Target, a DUF4625 domain-containing protein from Saprospirales: MKMLKYSSLLMLALSVMVFTGCDEEDDHDHDHDHNEITINILEPGADEVVADASDVHIHIEVEATDTNHDIDIVLHPDGDVDTKIIDQHMHDHDQKVVFEQDIDLSGYPAGTKFHLEVEACSDHDCEEKVFADVEFSIQ

Starting nanobody (VHH): EVQLVESGGGLVQPGGSLTLSCAASGFLFRFFVMAWYRQAPGKKRELVAYISEIGITSYMKSVKGRFTISRDNAKNSVYLQMNSLRAEDTAVYYCAAQGKNGENAYWGQGTLVTVSS

Predicted starting complex, target first:
């Protein structure tokens, strides 16, 4: 697939979406009322001490009952939110989105703590969000 | 004008090796996280590897141990050394520069890697 250059994507023309009418009692009300997001941080485990700092496994699954939207994943050292070791923004509409990466943290001292944070939007405009996080350390 | 230009793709047999290069211009390269993505026909684009501005590396599980990402800030370049190639590694590989808020701000045009016996 060919990617459009991001900086030139102002070609998304002057589309203005106008929603007319109120959807009250005659539509598929189940679709919008049932988009529930579940964030599962499978690895690392909460408060895990990771034995091999050169091979830290990150495994996140974000499941939606209807569809996913924007997902943000951040990894930073404890006390240092500005050093984003992972800073991933995903746009994905599948009902199950998987992020799996192995990361080399062996440059940090043994005992260093890290925060892995995940945020997922429940809707296209991201008016509702779900959060999950874990803390772990390396040996 | 920002440019990311990939090179080094080609046809290789299983077990073979390739080195992909990405030459960057038009932005302050040393301050960006650089990444390689790939997309096989009919599949979603996936993050293969990235390297932070301070050299921290990450790899997708299926390539860990076979692929090595590196950067040379003096040459504004990022590299992907691909060893022990498998048919499943066949894809168009894209270089990307990650901007603020975790979004990829810049993308290259891609270079095709075909692993075929």
């Amino acid at each position: 697939m060919k990617m459009l250059k991001y900086s030139s994507l102002l070609m998304l023309a002057l589309s203005v979406m106008v929603f007319t009418g109120c959807d009250e009692e005659d539509d598929h009300d189940h679709d919008h009322d049932h988009n529930e997001i579940t964030i599962n941080i499978l690895e690392p485990g909460a408060d895990e001490v990771v034995a091999d700092a050169s091979d830290v496994h990150i495994h996140i699954e974000v499941e939606a009952t209807d569809t996913n939207h924007d997902i943000d994943i951040v990894l930073h050292p404890d006390g240092d939110v500005d050093t984003k070791i992972i800073d991933q923004h995903m746009h994905d509409h599948d009902q199950k989105v998987v992020f799996e990466q192995d990361i080399d943290l062996s440059g940090y001292p043994a005992g260093t703590k890290f925060h892995l944070e995940v945020e997922a939007c429940s809707d296209h405009d991201c008016e509702e969000k779900v959060f999950a996080d874990v803390e772990f350390s390396i040996q | 004008e920002v440019q990311l230009v990939e090179s080094g793709g080609g046809l290789v047999q299983p077990g073979g090796s390739l080195t992909l290069s990405c030459a960057a211009s038009g932005f302050l390269f040393r301050f960006f996280v650089m990444a390689w993505y790939r997309q096989a026909p009919g599949k979603k684009r996936e993050l293969v590897a990235y390297i932070s501005e301070i050299g921290i590396t990450s790899y997708m599980k299926s390539v860990k141990g076979r692929f090595t990402i590196s950067r040379d800030n003096a040459k504004n370049s990022v590299y992907l050394q691909m060893n022990s190639l498998r048919a499943e590694d066949t894809a168009v590989y894209y270089c990307a520069a990650q901007g603020k808020n975790g979004e990829n701000a810049y993308w290259g045009q891609g270079t095709l890697v075909t692993v075929s016996s």

The site lies mainly on the target's strands, including Ile85 to His89 and Phe99 to Asp104, and extends into nearby loops. It offers backbone hydrogen-bonding groups, the nonpolar side chains of Ile85, Ile86 and Ile103, the ring of Tyr108 and several acidic residues. The binder meets it with CDR2, CDR3 and part of the framework. Numbering is sequential along each chain and follows no antibody scheme.

All structures and effects on binding described here are computed, not measured. Each variant is compared with the incumbent, the best design up to that point.

## Variant 1: Thr57 to Ile

Changing Thr57 to Ile in CDR2 makes computed binding go up, and the variant becomes the incumbent. Both residues pair with target Asp104 through the backbone, while neighbouring binder Ser58 gains a hydrogen bond to the backbone of target Asp102. Isoleucine, β-branched like threonine, suits an extended chain and may settle this segment against the target strand.

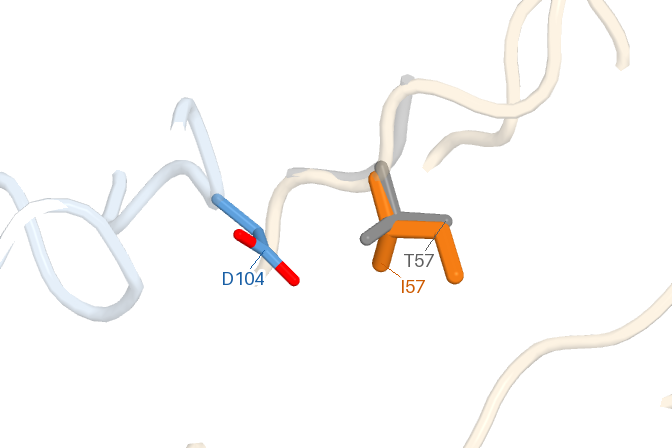
Thr57 to Ile beside target Asp104, with the old side chain in gray, the new one in orange and the target in blue. Each close-up shows one of several predicted models, with close polar atoms joined by dashes; the text goes by what most predictions agree on, which may be fewer bonds.

## Variant 2: Gly102 to Leu

Gly102 to Leu, in CDR3, ranks far lower and is dropped. The glycine backbone hydrogen-bonds to target Asp87 and to the backbone of target His89. With leucine, the binder cannot be placed reliably. A close backbone approach may leave no room for this side chain.

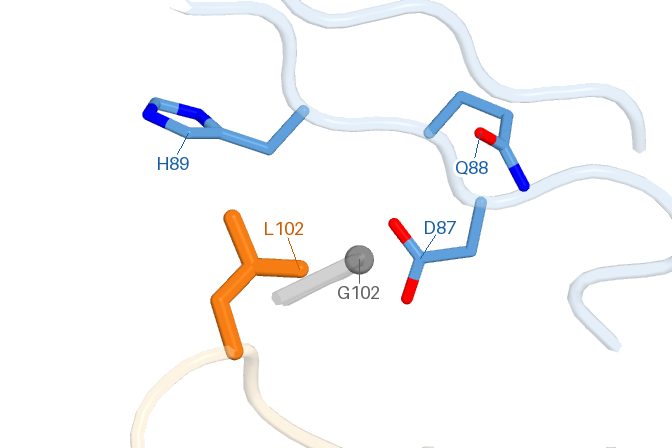
Gly102 to Leu, laid onto the incumbent's pose, with target Asp87, Gln88 and His89.

## Variant 3: Ser58 to Asp

With Ser58 to Asp in CDR2, computed binding goes down sharply, so serine stays. It hydrogen-bonds to target Gln101 and the Asp102 backbone and rests against Ile103. The aspartate variant has no dependable pose, plausibly because it forces a larger, negatively charged group into a snug position on an acidic surface.

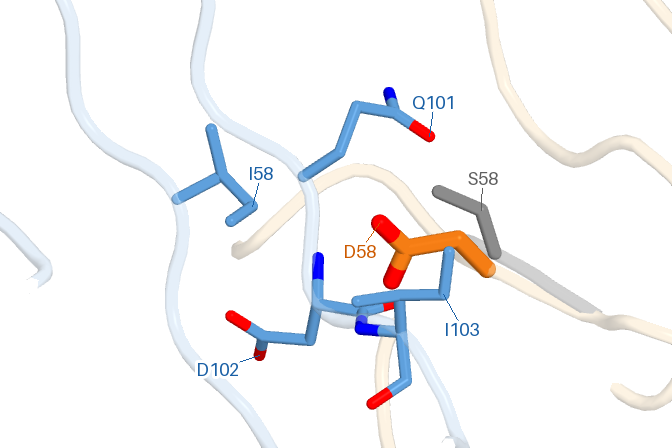
Ser58 to Asp, laid onto the incumbent's pose, with target Ile58, Gln101, Asp102 and Ile103.

## Variant 4: Ile56 to Arg

Ile56 to Arg comes out far behind in the prediction and is not kept. This CDR2 isoleucine lies against a hydrophobic patch formed by target Ile85, Ile103 and Tyr108. Arginine leaves the binding geometry uncertain. Although the target is acidic overall, this patch probably offers little compensation for burying a charge.

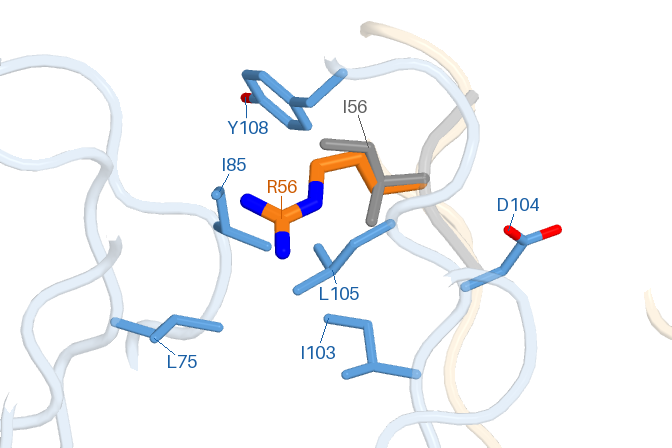
Ile56 to Arg, overlaid on the incumbent's pose, with target residues including Ile85, Ile103 and Tyr108.

## Variant 5: Asn101 to Gly

Asn101 to Gly leaves computed binding about the same, and the incumbent stands. Either residue at this CDR3 position only grazes target Asp72, Asp87 and His89, which suggests that the asparagine side chain contributes little to the interface.

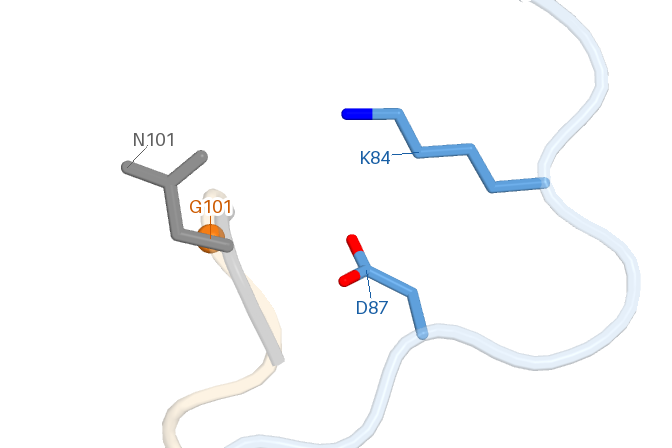
Asn101 to Gly, with target Lys84 and Asp87.

## Variant 6: Ile57 to His

The substitution Ile57 to His ranks far lower, and isoleucine is retained. The incumbent pairs here with the backbone of target Asp104, whereas the variant yields no trustworthy complex. Threonine and isoleucine both support that pairing, so β-branching may help hold the required strand shape.

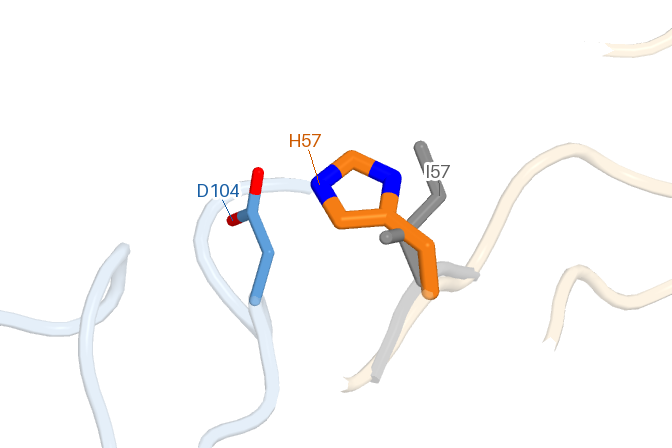
Ile57 to His, laid onto the incumbent's pose, beside target Asp104.

## Variant 7: Tyr59 to Pro

Computed binding goes down steeply with Tyr59 to Pro, which is discarded. This CDR2 tyrosine forms a main-chain hydrogen bond with the backbone of target Asp102, and the proline variant has no well-defined placement. Proline lacks an amide hydrogen and restricts the backbone, so it probably disrupts the strand pairing.

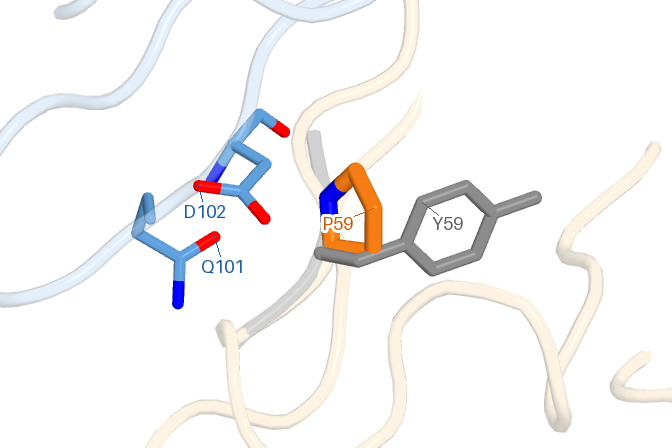
Tyr59 to Pro, overlaid on the incumbent's pose, with target Gln101 and Asp102.

## Variant 8: Gly102 to Ser

Gly102 to Ser comes out behind in the prediction, so glycine remains. The setback is smaller than with leucine, but the pose is again too uncertain to show whether the backbone bonds to target Asp87 and His89 survive. Even a small side chain seems unwelcome, through crowding or because the loop needs a conformation that favors glycine.

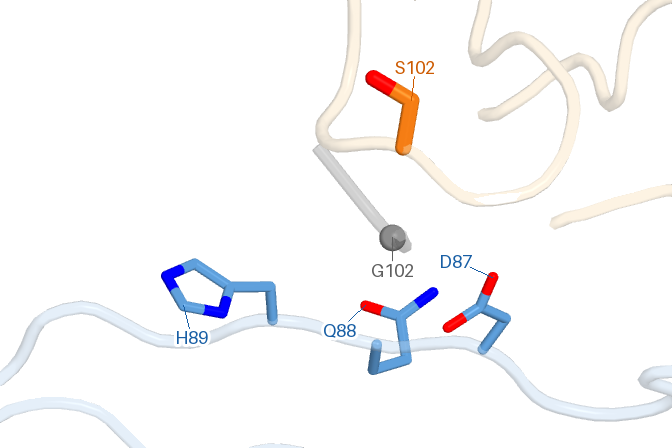
Gly102 to Ser, laid onto the incumbent's pose, with target Asp87, Gln88 and His89.

## Variant 9: Tyr59 to His

Tyr59 to His ranks about level with the incumbent and is not carried forward. Histidine keeps the backbone pairing with target Asp102 and adds a backbone hydrogen bond to target Gln101. Binder Lys61 also gains salt bridges with target Glu43 and Glu100, yet these additions bring no clear predicted benefit. Together with the proline result, this suggests that position 59 matters chiefly for its backbone.

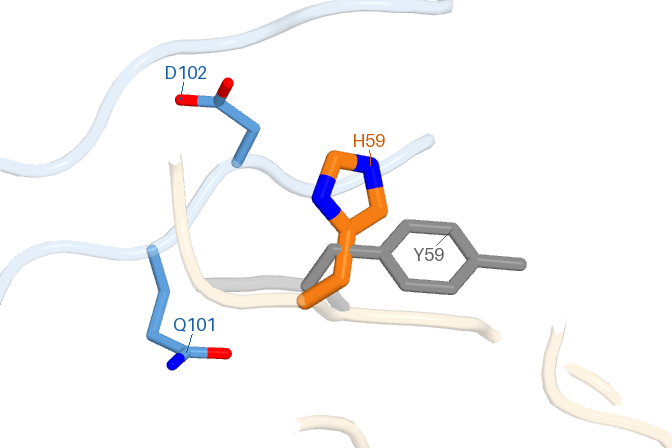
Tyr59 to His, with target Gln101 and Asp102.

## Variant 10: Tyr50 to Asp

Changing Tyr50 to Asp in CDR2 sends computed binding far down, and the incumbent is unchanged. Tyrosine hydrogen-bonds to the backbone of target Ile85, while the variant has no reliable docking arrangement. Removing the ring and placing a charge near target Ile85 and Ile86 could both contribute.

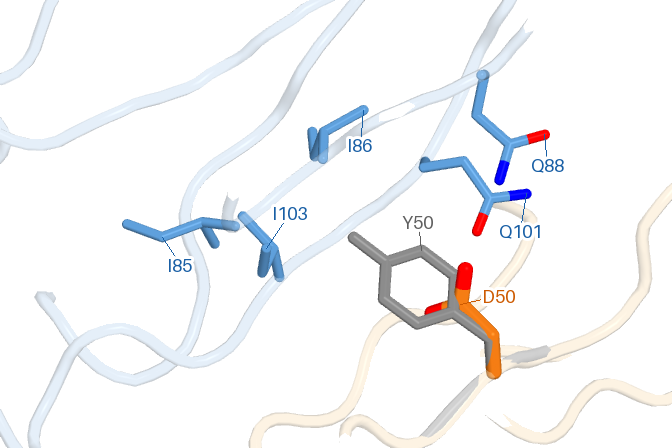
Tyr50 to Asp, overlaid on the incumbent's pose, with target Ile85, Ile86, Gln88, Gln101 and Ile103.

## Variant 11: Ser58 to Met

Ser58 to Met ranks far lower and is set aside. No convincing pose emerges to replace serine's contacts with target Gln101, Asp102 and Ile103. Methionine is uncharged, so charge alone cannot explain the sensitivity of this position. Added bulk or loss of the hydroxyl would account for both methionine and aspartate.

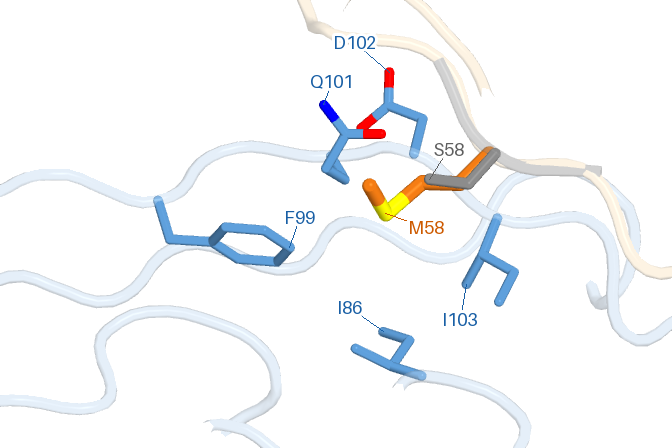
Ser58 to Met, laid onto the incumbent's pose, with target Ile86, Phe99 and Gln101 to Ile103.

## Variant 12: Ser58 to Trp

With Ser58 to Trp, the design falls far behind in the prediction and is rejected. Its position on the target is unresolved. The large indole probably cannot fit where serine hydrogen-bonds to target Gln101 and Asp102 without pushing the paired strands apart.

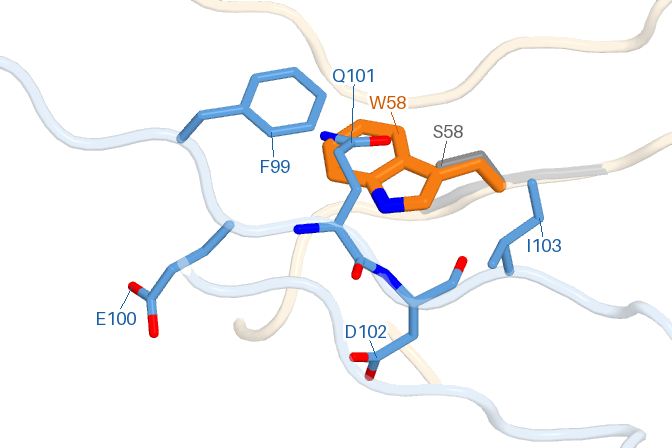
Ser58 to Trp, overlaid on the incumbent's pose, with target Phe99 to Ile103.

## Variant 13: Gly102 to Lys

Computed binding goes down greatly with Gly102 to Lys, and glycine is kept. Target Asp72 and Asp87 are nearby as possible partners for a positive charge, but no credible pose replaces the one in which glycine bonds to target Asp87 and His89. Lysine and leucine both cost more than serine, consistent with limited space.

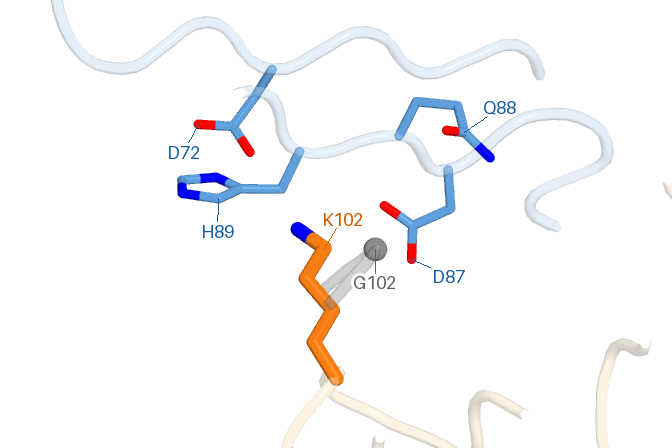
Gly102 to Lys, laid onto the incumbent's pose, with target Asp72, Asp87, Gln88 and His89.

## Variant 14: Ser52 to Thr

Ser52 to Thr, in CDR2, ranks far higher and joins Ile57 in the new incumbent. Serine has no consistent contact with the target, and threonine only brushes target Ile85. Meanwhile, binder Ile56 loses its packing against target Ile103. These contacts do not explain so large a gain. One possibility is that the added methyl group steadies the shape of CDR2.

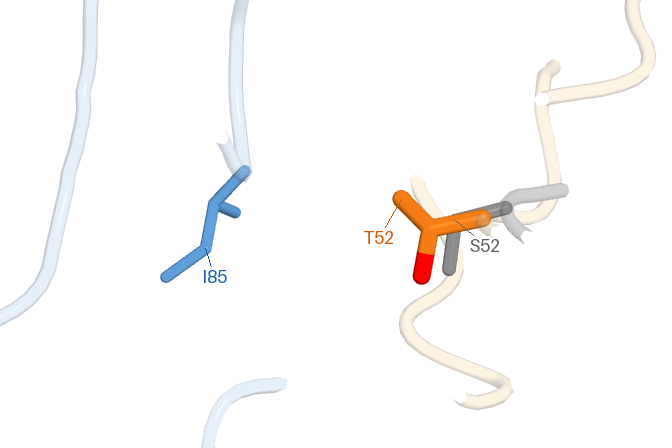
Ser52 to Thr beside target Ile85.

## Variant 15: Glu103 to Pro

Glu103 to Pro, in CDR3, comes out behind in the prediction and is not adopted. Glutamate lies against target His89, whereas proline makes no persistent target contact. Adjacent binder Gly102 also loses its backbone hydrogen bonds to target Asp87 and His89, suggesting that proline reshapes the loop beyond its own position.

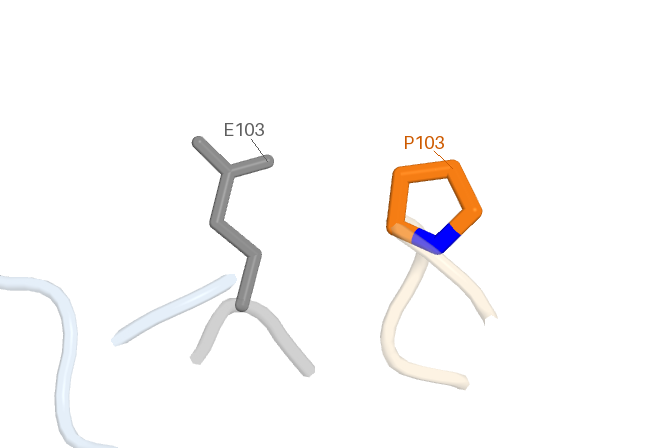
Glu103 to Pro, with the old binder laid onto the new pose and no target residue close enough to draw.

## Variant 16: Ser58 to Ile

The substitution Ser58 to Ile ranks far lower, leaving the incumbent in place. Serine hydrogen-bonds to target Gln101 and the Asp102 backbone, and isoleucine gives no secure placement. The residue that suits position 57 thus fares poorly next door, perhaps because successive side chains on a strand face opposite ways and position 58 has less room.

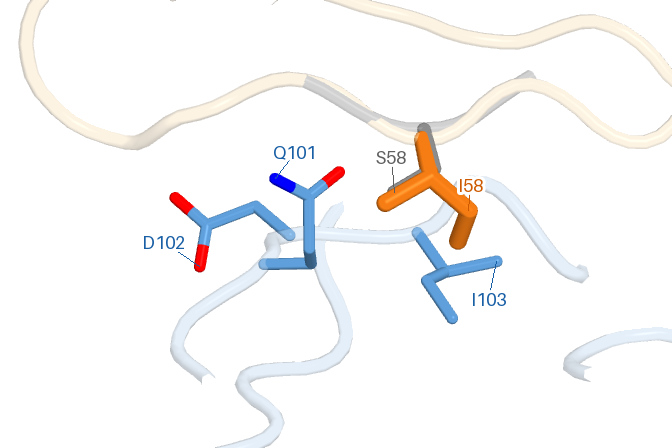
Ser58 to Ile, overlaid on the incumbent's pose, with target Gln101, Asp102 and Ile103.

## Variant 17: Tyr50 to Phe

With Tyr50 to Phe, computed binding goes up, and the substitution is kept. Removing the hydroxyl gives up the hydrogen bond to the backbone of target Ile85, and the ring now packs against target Ile85 and Ile86. Binder Ile56 regains contact with target Ile103, while binder Gln98 loses its hydrogen bond to the backbone of target Asp87. Better nonpolar packing appears to outweigh the lost bonds, a reading that also fits the poor showing of aspartate here.

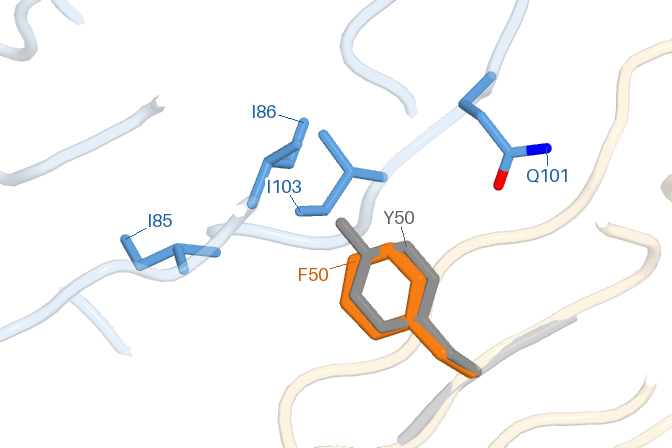
Tyr50 to Phe, with target Ile85, Ile86, Gln101 and Ile103.

## The resulting design

The best design overall combines Tyr50 to Phe, Ser52 to Thr and Thr57 to Ile, all in CDR2. It ranks far higher than the start, and its interface is predicted with confidence.

Final nanobody: EVQLVESGGGLVQPGGSLTLSCAASGFLFRFFVMAWYRQAPGKKRELVAFITEIGIISYMKSVKGRFTISRDNAKNSVYLQMNSLRAEDTAVYYCAAQGKNGENAYWGQGTLVTVSS

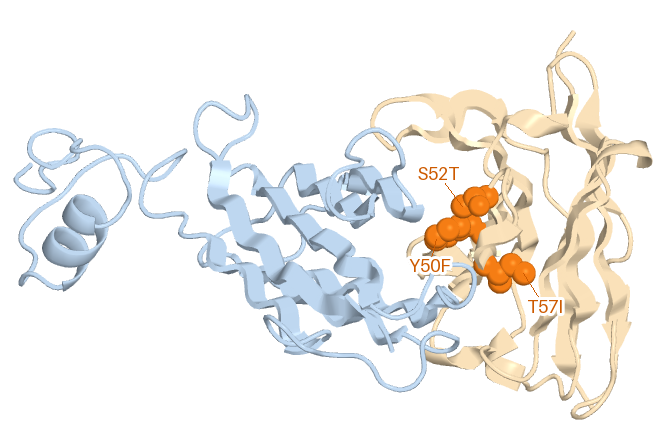
The whole final complex, with the target in pale blue, the binder in pale orange and the side chains that differ from the start as orange spheres.

## What the target wants from a binder

The predictions favor a binder that pairs its backbone with the target's strands and covers the adjoining hydrophobic patch. Binder positions 57 and 59 pair with target Asp104 and Asp102. Position 57 does best with isoleucine among the residues tried, and position 59 accepts tyrosine or histidine. Between them, position 58 favors small, hydrogen-bonding serine over every replacement tested.

Binder Phe50 and Ile56 supply nonpolar surface for target Ile85, Ile86, Ile103 and Tyr108. Threonine is strongly preferred to serine at binder position 52, despite little direct contact. In CDR3, the predictions favor glycine at 102 for backbone bonding to target Asp87 and His89, and glutamate over proline at 103. Framework Lys44 forms salt bridges with target Asp92 and Asp94, as framework Lys64 does with target Asp55, although no variant tests their value.

The changes to avoid, on these predictions, are charged residues at binder positions 50 and 56, histidine at 57, larger side chains at 58 and 102, and proline at 59 or 103, where it is likely to disturb backbone hydrogen bonds to the target.